User: The target is a bacterial phosphoribosyl-AMP cyclohydrolase, and the binder is an antibody Fv. Where do they meet?

Target sequence: MTEILCPEDLRYGADGLLPAVVQEYDTREVLMLAWVDAEAVRRTLDTRKATYWSRSRGEYWVKGETSGHAQQVVRVSHDCDGDTVLYEVRQTGPACHTNTPSCFSDRRMDDHSAQ

Starting Fv: VH: EVQLVESGGGLVQPGGSLRLSCAASGFEFSKFFMNWVRQAPGKGLEWVGEIRSKRQGSTTHYAESVKGRFTISRDDSKNSLYLQMNSLKTEDTAVYYCARRGPTFDESTLKYNHTYPWGQGTTVTVSS VL: DIVMTQTPLSLSVTPGQPASISCKSSQSLLDDEGNILLNWVLQKPGQSPQRLIYEASGRVSGVPDRFSGSGSGTDFTLKISRVEAEDVGVYYCMQSLEGWTFGQGTKLEIK

Predicted structure:
């Protein structure tokens, strides 16, 4: 299986997007999921700043550009089918706009302690 | 260089129609939401409507004041944005601007320029 | 529809003195990705509008550092630390969360 080196060669959906899973490099915590096209992945590789496509606004955005809660990209990988990317990042501050370390923090669907 | 150039303005009688064009260059037009904004003489800025990118289905949204009378369209093969104005009223008299949503990525510096690209405007006068 | 309310509607400022413009939105301008979709736009006399501030506090490239934006939720402020003659024009706040909506504008004049 040959490693995919060009962002344009990934398997984007019909809308030209694929998911990006974002993981904290040092702790291995999954932080968030966002959407990217080939250009967003290319910009991420070139700048080492996590770059995404906003479906609701139709524009690129860089995480933390105004808030300061930035994501410095250490590594970018694709999955076995080439239809998902992994951004391994060093996160400054909370990754989620809810001010939690991860967008998945405190949101367990299998939490039996509340019963 | 990002450029937006409006054309097609002019004098029209109430109840008439006019079609405005906006020629775009210097960016990948099909990826961006586009907007029309107008300014009546001596008044503030008023949003007219948007058309979303091809990726988002090229859907349109309008200000209430123009719904049912104005239609925004785009031709991505010609890098062109259009505003069809029907049933014109004297209160539609304004300078009409096209404007792009979204920052420009500068390949040479690897930085974003959050400049808001606007055209120079085209004047529509609705008068008897 | 999101309503944007600016105060004051007119300012007359001695050169070198500060100026402050307030903007209130009828609802939160925070999107689901954590971005604050509030912009400040300047229209100088005889010119097309130009964006000064994006995401409430980000300065657009080329905008002098005497301009600063702040605010969250529904209350936003544009400050000019030392007004200069070139700053004359009309300042608009603009939301970009649901379509675009402009405030009424604040005309800045030099005294």

Model: The site centres on target residues Thr51 to Thr66, whose strands and loops present Arg57, Glu59, Tyr60 and Glu65. A helix bearing Glu39 and Arg43 and loops bearing Asp15 and Asp37 also contribute. Binder residues are labelled VH or VL, and each chain is numbered sequentially. However plausible, the structures and binding effects here are computed, not measured.

User: Is the variant with asparagine in place of VH Lys31 and lysine in place of VH Leu110 predicted to bind more strongly?

Model: No, predicted binding is comparable, so the start remains the template, the best design so far. VH Asn31 loses a salt bridge to Asp37 and a hydrogen bond to Tyr60. VH Lys110 turns packing against Asp46 into a salt bridge but sits near like-charged Arg42. Gains and losses may cancel.

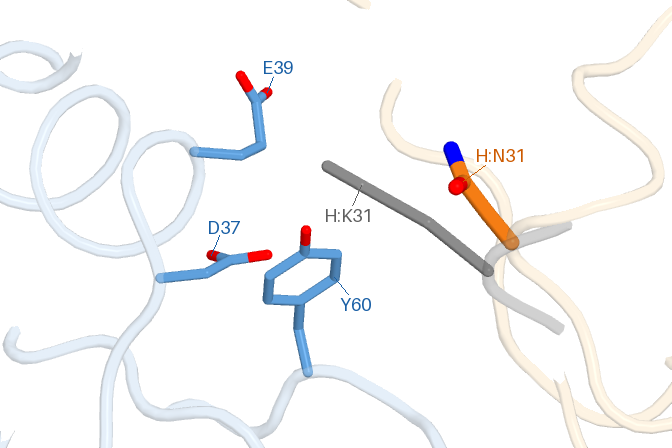
Asparagine (orange) in place of VH Lys31 (gray), with target Asp37, Glu39 and Tyr60 in blue. Throughout, dashed lines are the polar contacts of just the one model drawn; a bond that most other predictions lack is treated as absent in the text.

User: Describe how the variant with tryptophan in place of VH Phe33 and tyrosine in place of VH Phe105 compares with the template.

Model: It is predicted to bind more tightly and becomes the template. VH Trp33 keeps the packing against Arg57 and Gly58 and extends it to Ser56, while VH Tyr105 keeps Arg43 but leaves Thr47. Broader coverage of the loop may help, though neither substitution is tested alone.

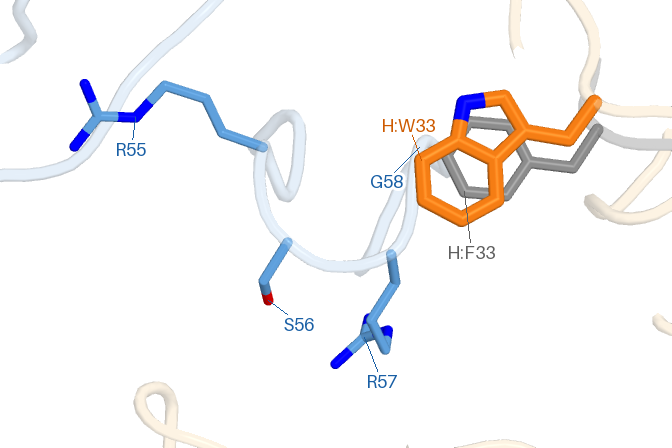
Tryptophan in place of VH Phe33, with target Arg55 through Gly58.

User: What verdict would you give glutamine in place of VH Trp33 plus asparagine in place of VH Arg55?

Model: Neutral; computed binding is flat, and the template stays. VH Gln33 only grazes Arg57, and VH Asn55 loses the arginine's contact with Asp15. A new hydrogen bond from VH Arg52 to the Ser56 backbone may compensate, as may VH Leu110 returning to Asp46.

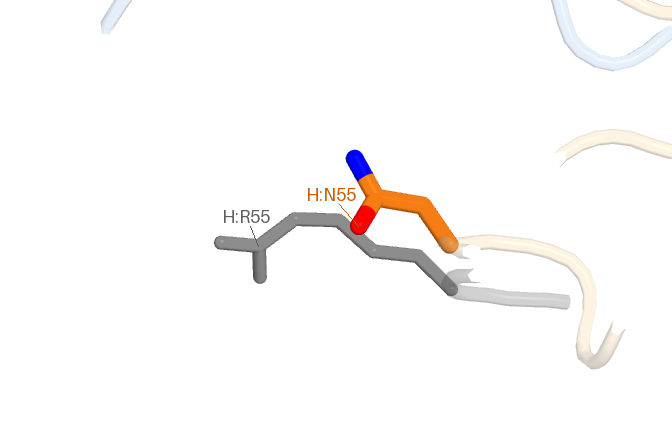
Asparagine in place of VH Arg55, with the old binder overlaid on the new pose and no target residue near enough to draw.

User: Is tryptophan in place of VH Tyr112 predicted to strengthen binding?

Model: Yes, modelled binding is stronger, and this becomes the template. The tyrosine's hydrogen bond to Glu39 goes, but the indole still covers Thr51, Tyr60 and Val62 and also reaches Arg43. VH Tyr105 gains Thr47 too. The added packing seems to outweigh the lost bond.

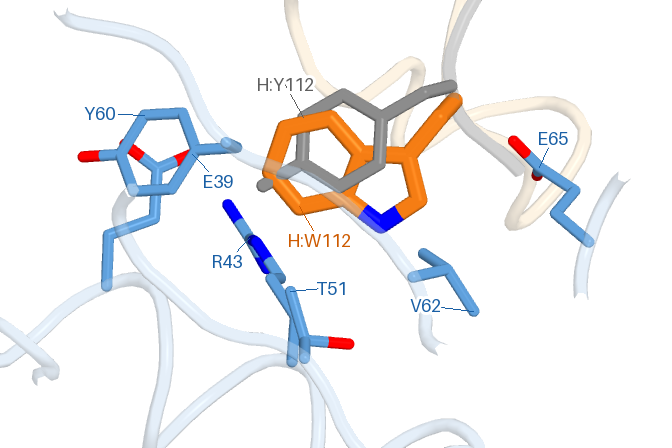
Tryptophan in place of VH Tyr112, with target Glu39, Arg43, Thr51, Tyr60 and Val62.

User: Describe binding with tryptophan in place of VH Lys31 and leucine in place of VL Glu55.

Model: It is predicted to be far weaker than the template's, so both are dropped. VH Trp31 merely rests against Glu39, where lysine paired with Asp37 and Glu39 and hydrogen-bonded to Tyr60. VL Leu55 touches Thr66 without the glutamate's hydrogen bond. Losing polar partners on both chains probably explains the fall, though their shares are unknown.

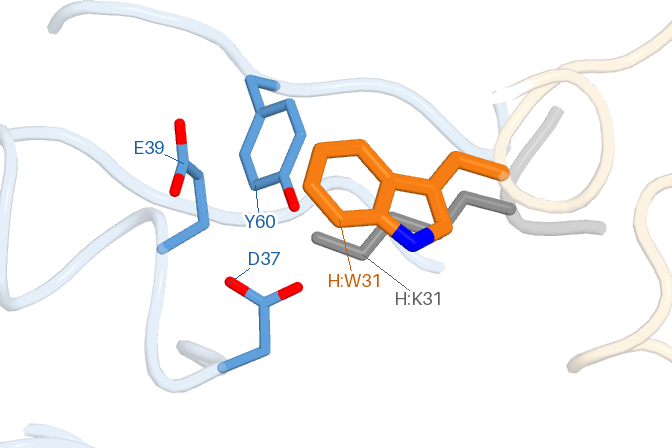
Tryptophan in place of VH Lys31, with target Asp37, Glu39 and Tyr60.

User: What is your verdict on alanine in place of VH Gln56 with phenylalanine in place of VH Tyr105?

Model: Favourable; predicted binding goes up, and both enter the template. VH Ala56 gives up a hydrogen bond to the backbone of target Arg55, while the restored VH Phe105 lies against Arg43 and Thr47 as tyrosine did. VL Asp32 gains a hydrogen bond to Ser56, but the contacts do not clearly explain the improvement.

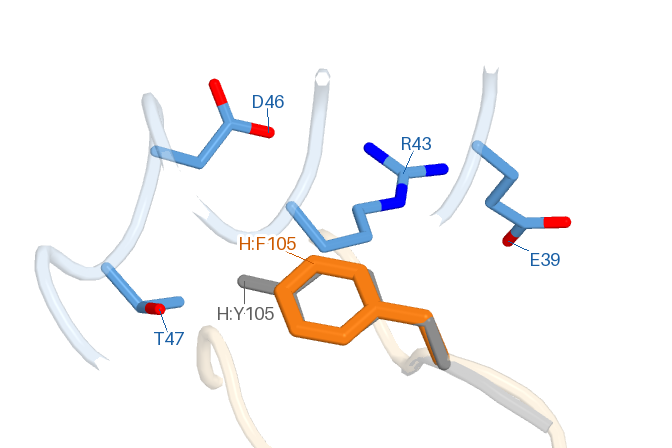
Phenylalanine in place of VH Tyr105, with target Glu39, Arg43, Asp46 and Thr47.

User: Is the variant with serine in place of VL Asn35 expected to bind more strongly?

Model: No, it appears comparable in the model and is not kept. Asparagine only brushes Arg57 and Trp61, and serine brushes Arg57 alone, so little seems at stake.

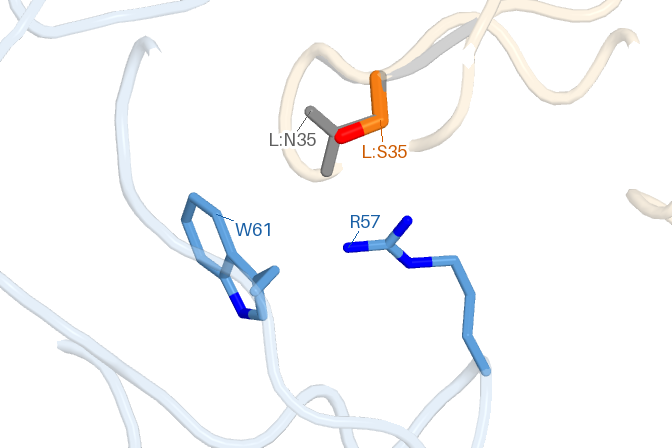
Serine in place of VL Asn35, with target Arg57 and Trp61.

User: How does threonine in place of VL Glu33 compare with the template?

Model: It is predicted to bind about as well, so the template stands. Threonine keeps contact with Trp61 but loses the salt bridge to Arg57 and the hydrogen bond to Ser54. Those bonds may do little more than repay the cost of taking glutamate out of water.

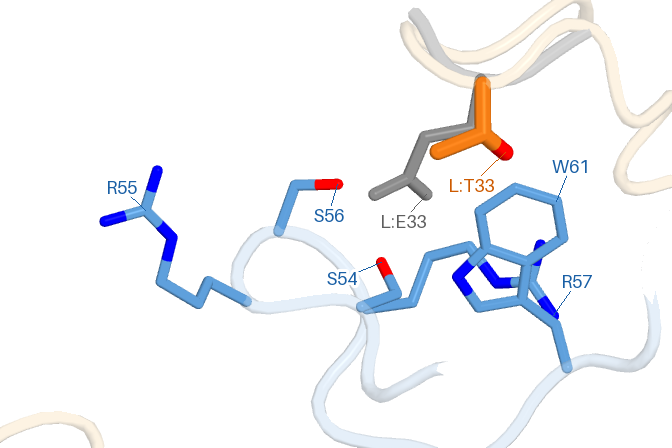
Threonine in place of VL Glu33, with target Ser54, Arg57 and Trp61.

User: What verdict would you give phenylalanine in place of VH Trp112?

Model: Neutral; modelled binding is flat, and tryptophan stays. Phenylalanine misses Arg43 but covers Thr51, Tyr60 and Val62. Tryptophan's advantage over tyrosine may therefore owe less to reaching Arg43 than to removing a hydroxyl from a largely nonpolar patch.

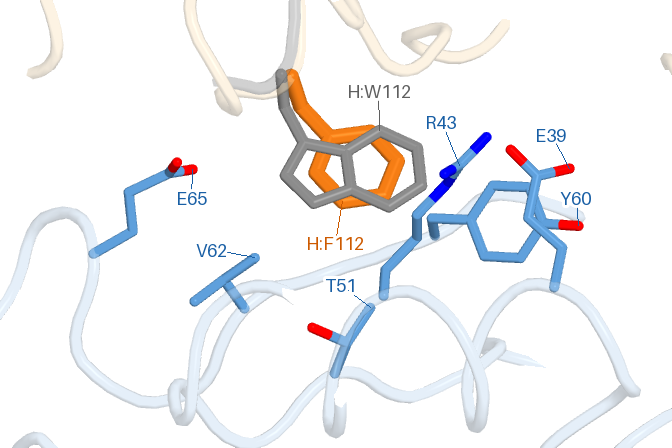
Phenylalanine in place of VH Trp112, with target Arg43, Thr51, Tyr60 and Val62.

User: Are glutamate in place of VL Tyr54 and arginine in place of VL Glu55 together predicted to strengthen binding?

Model: No, computed binding is far weaker, and neither is kept. The framework tyrosine hydrogen-bonded to Glu65 and lay against Thr66, whereas VL Glu54 puts a negative charge beside Glu65. VL Arg55 keeps the Thr66 contacts and adds a salt bridge to Glu65. Repulsion and the missing ring are plausible causes, but the substitutions are not separated.

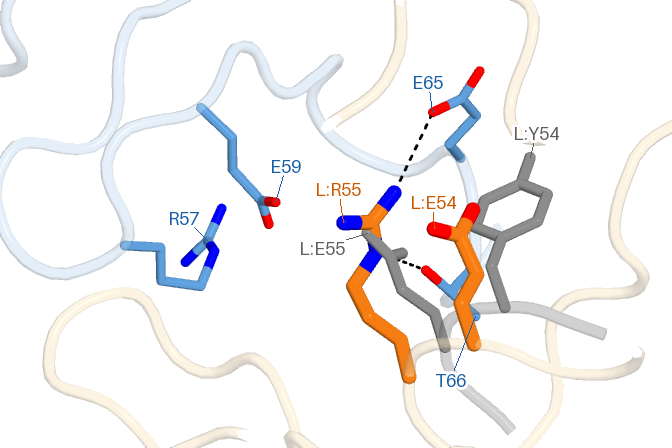
Glutamate in place of VL Tyr54 and arginine in place of VL Glu55, with target Arg57, Glu59, Glu65 and Thr66.

User: Describe how the variant with tyrosine in place of VH Leu110 binds.

Model: In the prediction it binds much as the template does, so leucine remains. Leucine hardly reaches Thr47, while tyrosine settles against Asp46 and Thr47. Extra contact at this end of the helix apparently adds little.

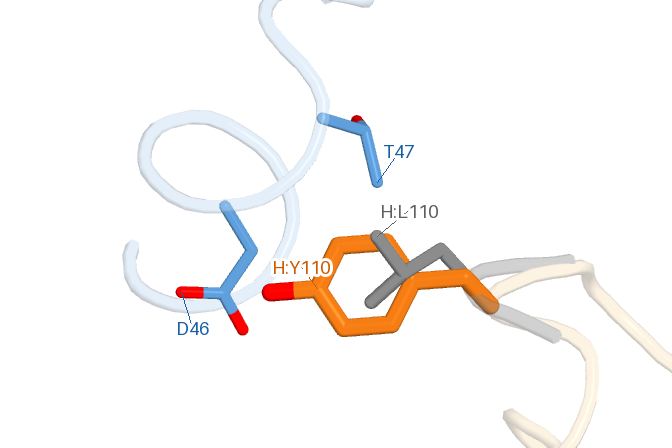
Tyrosine in place of VH Leu110, with target Asp46 and Thr47.

User: How would you judge glutamine in place of VH Arg55 plus phenylalanine in place of VH Tyr116?

Model: Neutral; predicted binding is level, and the template is unchanged. VH Gln55 still touches Asp15 but loses the hydrogen bond to its backbone, the Asp37 salt bridge and the packing against Leu17 and Trp53. VH Phe116 cannot hydrogen-bond to Glu59, though the VH Gly102 backbone steps in. The contacts leave unexplained why losing the arginine costs so little.

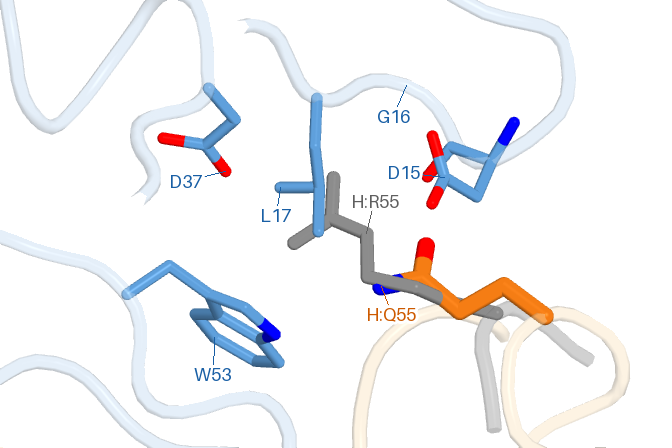
Glutamine in place of VH Arg55, with target Asp15, Leu17, Asp37 and Trp53.

User: Is the variant with alanine in place of VH Gly102 and phenylalanine in place of VL Leu37 predicted to bind more strongly?

Model: No, it is predicted to bind far more weakly and is set aside. In the template, VH Gly102 skims Glu59 and VL Leu37 rests against Arg57. The variant cannot be placed reliably on the target, so its contacts are unknown. Added bulk may crowd this region, or the loop may need glycine's flexibility.

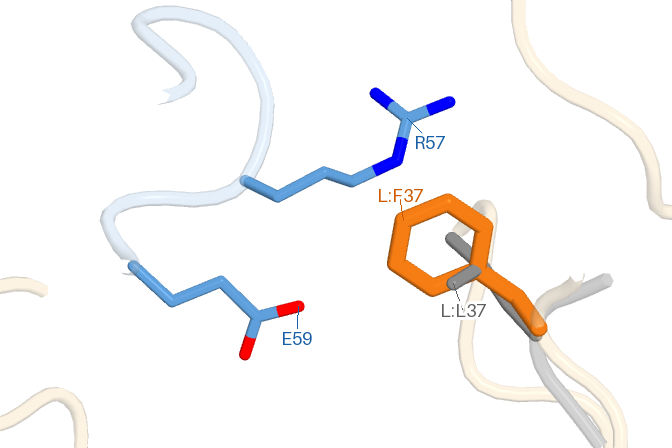
Phenylalanine in place of VL Leu37, with target Arg57 and Glu59.

User: Describe binding with tyrosine in place of VL Asp31.

Model: Modelled binding is far weaker than the template's, so aspartate stays. Tyrosine lies against Ser56 and Arg57 and hydrogen-bonds to Ser56, but the salt bridge to Arg57 disappears, as does the bond from VL Asp32 to Ser56. This single substitution suggests that packing cannot replace a compact negative charge here.

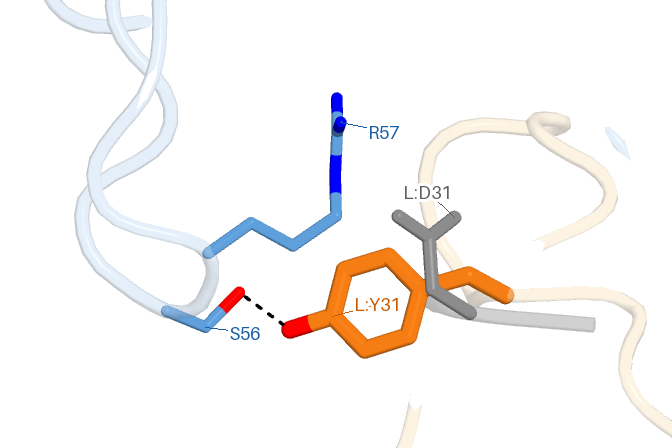
Tyrosine in place of VL Asp31, with target Ser56 and Arg57.

User: What verdict would you give phenylalanine in place of VH Tyr116 alone?

Model: Neutral; computed binding is flat, and tyrosine is retained. The hydroxyl's hydrogen bond to Glu59 again gives way to one from the VH Gly102 backbone, which may make the hydroxyl dispensable.

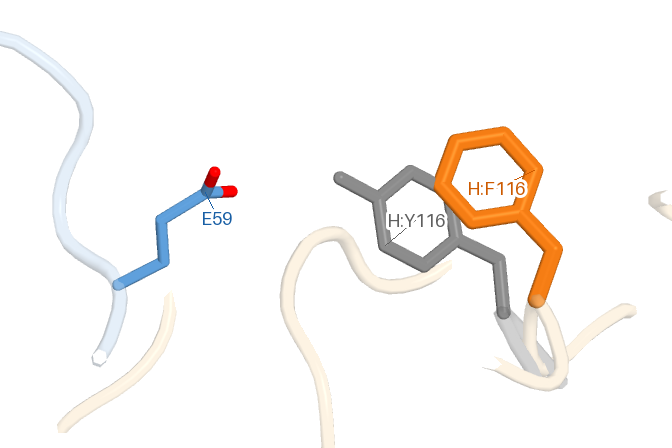
Phenylalanine in place of VH Tyr116, with target Glu59.

User: Is arginine in place of VL Glu33 expected to strengthen binding?

Model: No, predicted binding is comparable, and the template holds. Arginine leaves Ser54 and Arg57, keeps Trp61, touches Ala34 and hydrogen-bonds to the backbone of target Leu33. As with threonine, the result suggests that this position needs no particular charge.

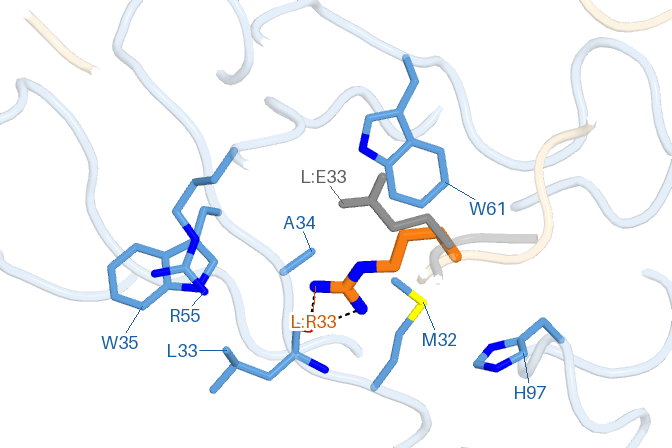
Arginine in place of VL Glu33, with target Leu33, Ala34 and Trp61.

User: How does proline in place of VH Glu107 compare with the template?

Model: It is expected to bind about equally and is not adopted. Glutamate lies against Arg43 and forms a salt bridge with it, whereas proline makes no lasting target contact. That ion pair apparently contributes little overall.

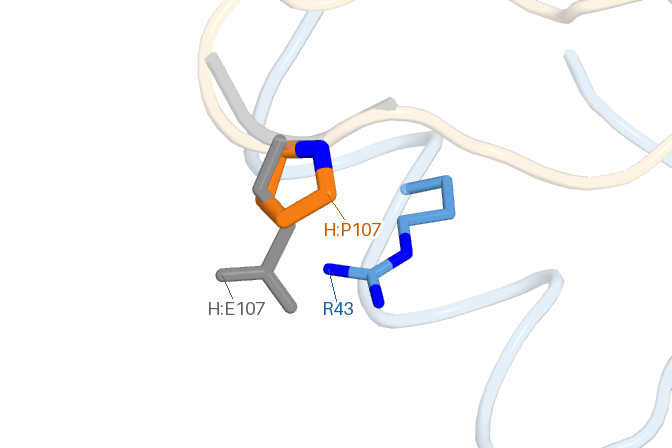
Proline in place of VH Glu107, with target Arg43.

User: Which design is best overall?

Model: It carries tryptophan in place of VH Phe33, alanine in place of VH Gln56 and tryptophan in place of VH Tyr112, with VL unchanged. It is predicted to bind far better than the start, with a confidently modelled interface.

Final Fv: VH: EVQLVESGGGLVQPGGSLRLSCAASGFEFSKFWMNWVRQAPGKGLEWVGEIRSKRAGSTTHYAESVKGRFTISRDDSKNSLYLQMNSLKTEDTAVYYCARRGPTFDESTLKWNHTYPWGQGTTVTVSS VL: DIVMTQTPLSLSVTPGQPASISCKSSQSLLDDEGNILLNWVLQKPGQSPQRLIYEASGRVSGVPDRFSGSGSGTDFTLKISRVEAEDVGVYYCMQSLEGWTFGQGTKLEIK

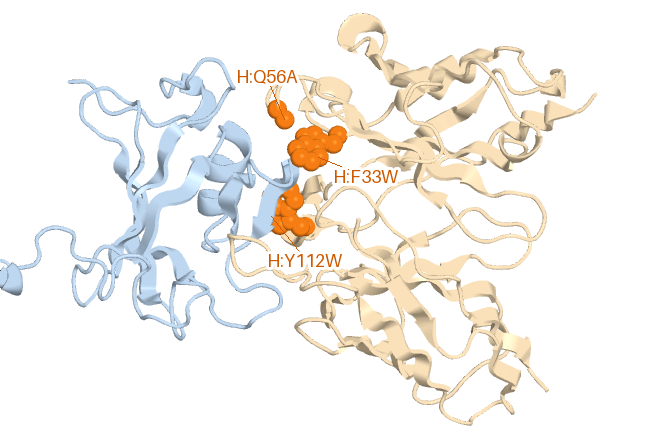
The final complex, with the target pale blue, the binder pale orange and side chains that differ from the start as orange spheres.

User: What does this target want from a binder?

Model: The predictions favour surrounding target Arg57, most clearly with a small acidic side chain at VL Asp31, alongside VL Leu37 and VH Trp33. They prefer tryptophan or phenylalanine to tyrosine at VH position 112, over Thr51, Tyr60 and Val62. VH Phe105 covers the helix, while VH Arg101 pairs with Glu59 and VH His114 bonds to Glu65, though those last two are never varied.

Paired substitutions argue less firmly for a small residue at VH position 56 and for keeping VL Tyr54 and VL Glu55 as hydrogen-bonding partners for Glu65 and Thr66. VH Lys31 suits the acidic Asp37 and Glu39, although one variant tolerates asparagine there. VH positions 55, 107, 110 and 116 and VL positions 33 and 35 look permissive.

The predictions disfavour trading VL Asp31 for a bulky neutral ring. On paired evidence, they also warn against an acid at VL position 54, hydrophobic replacements for both VH Lys31 and VL Glu55, and enlarging VH Gly102 and VL Leu37 together.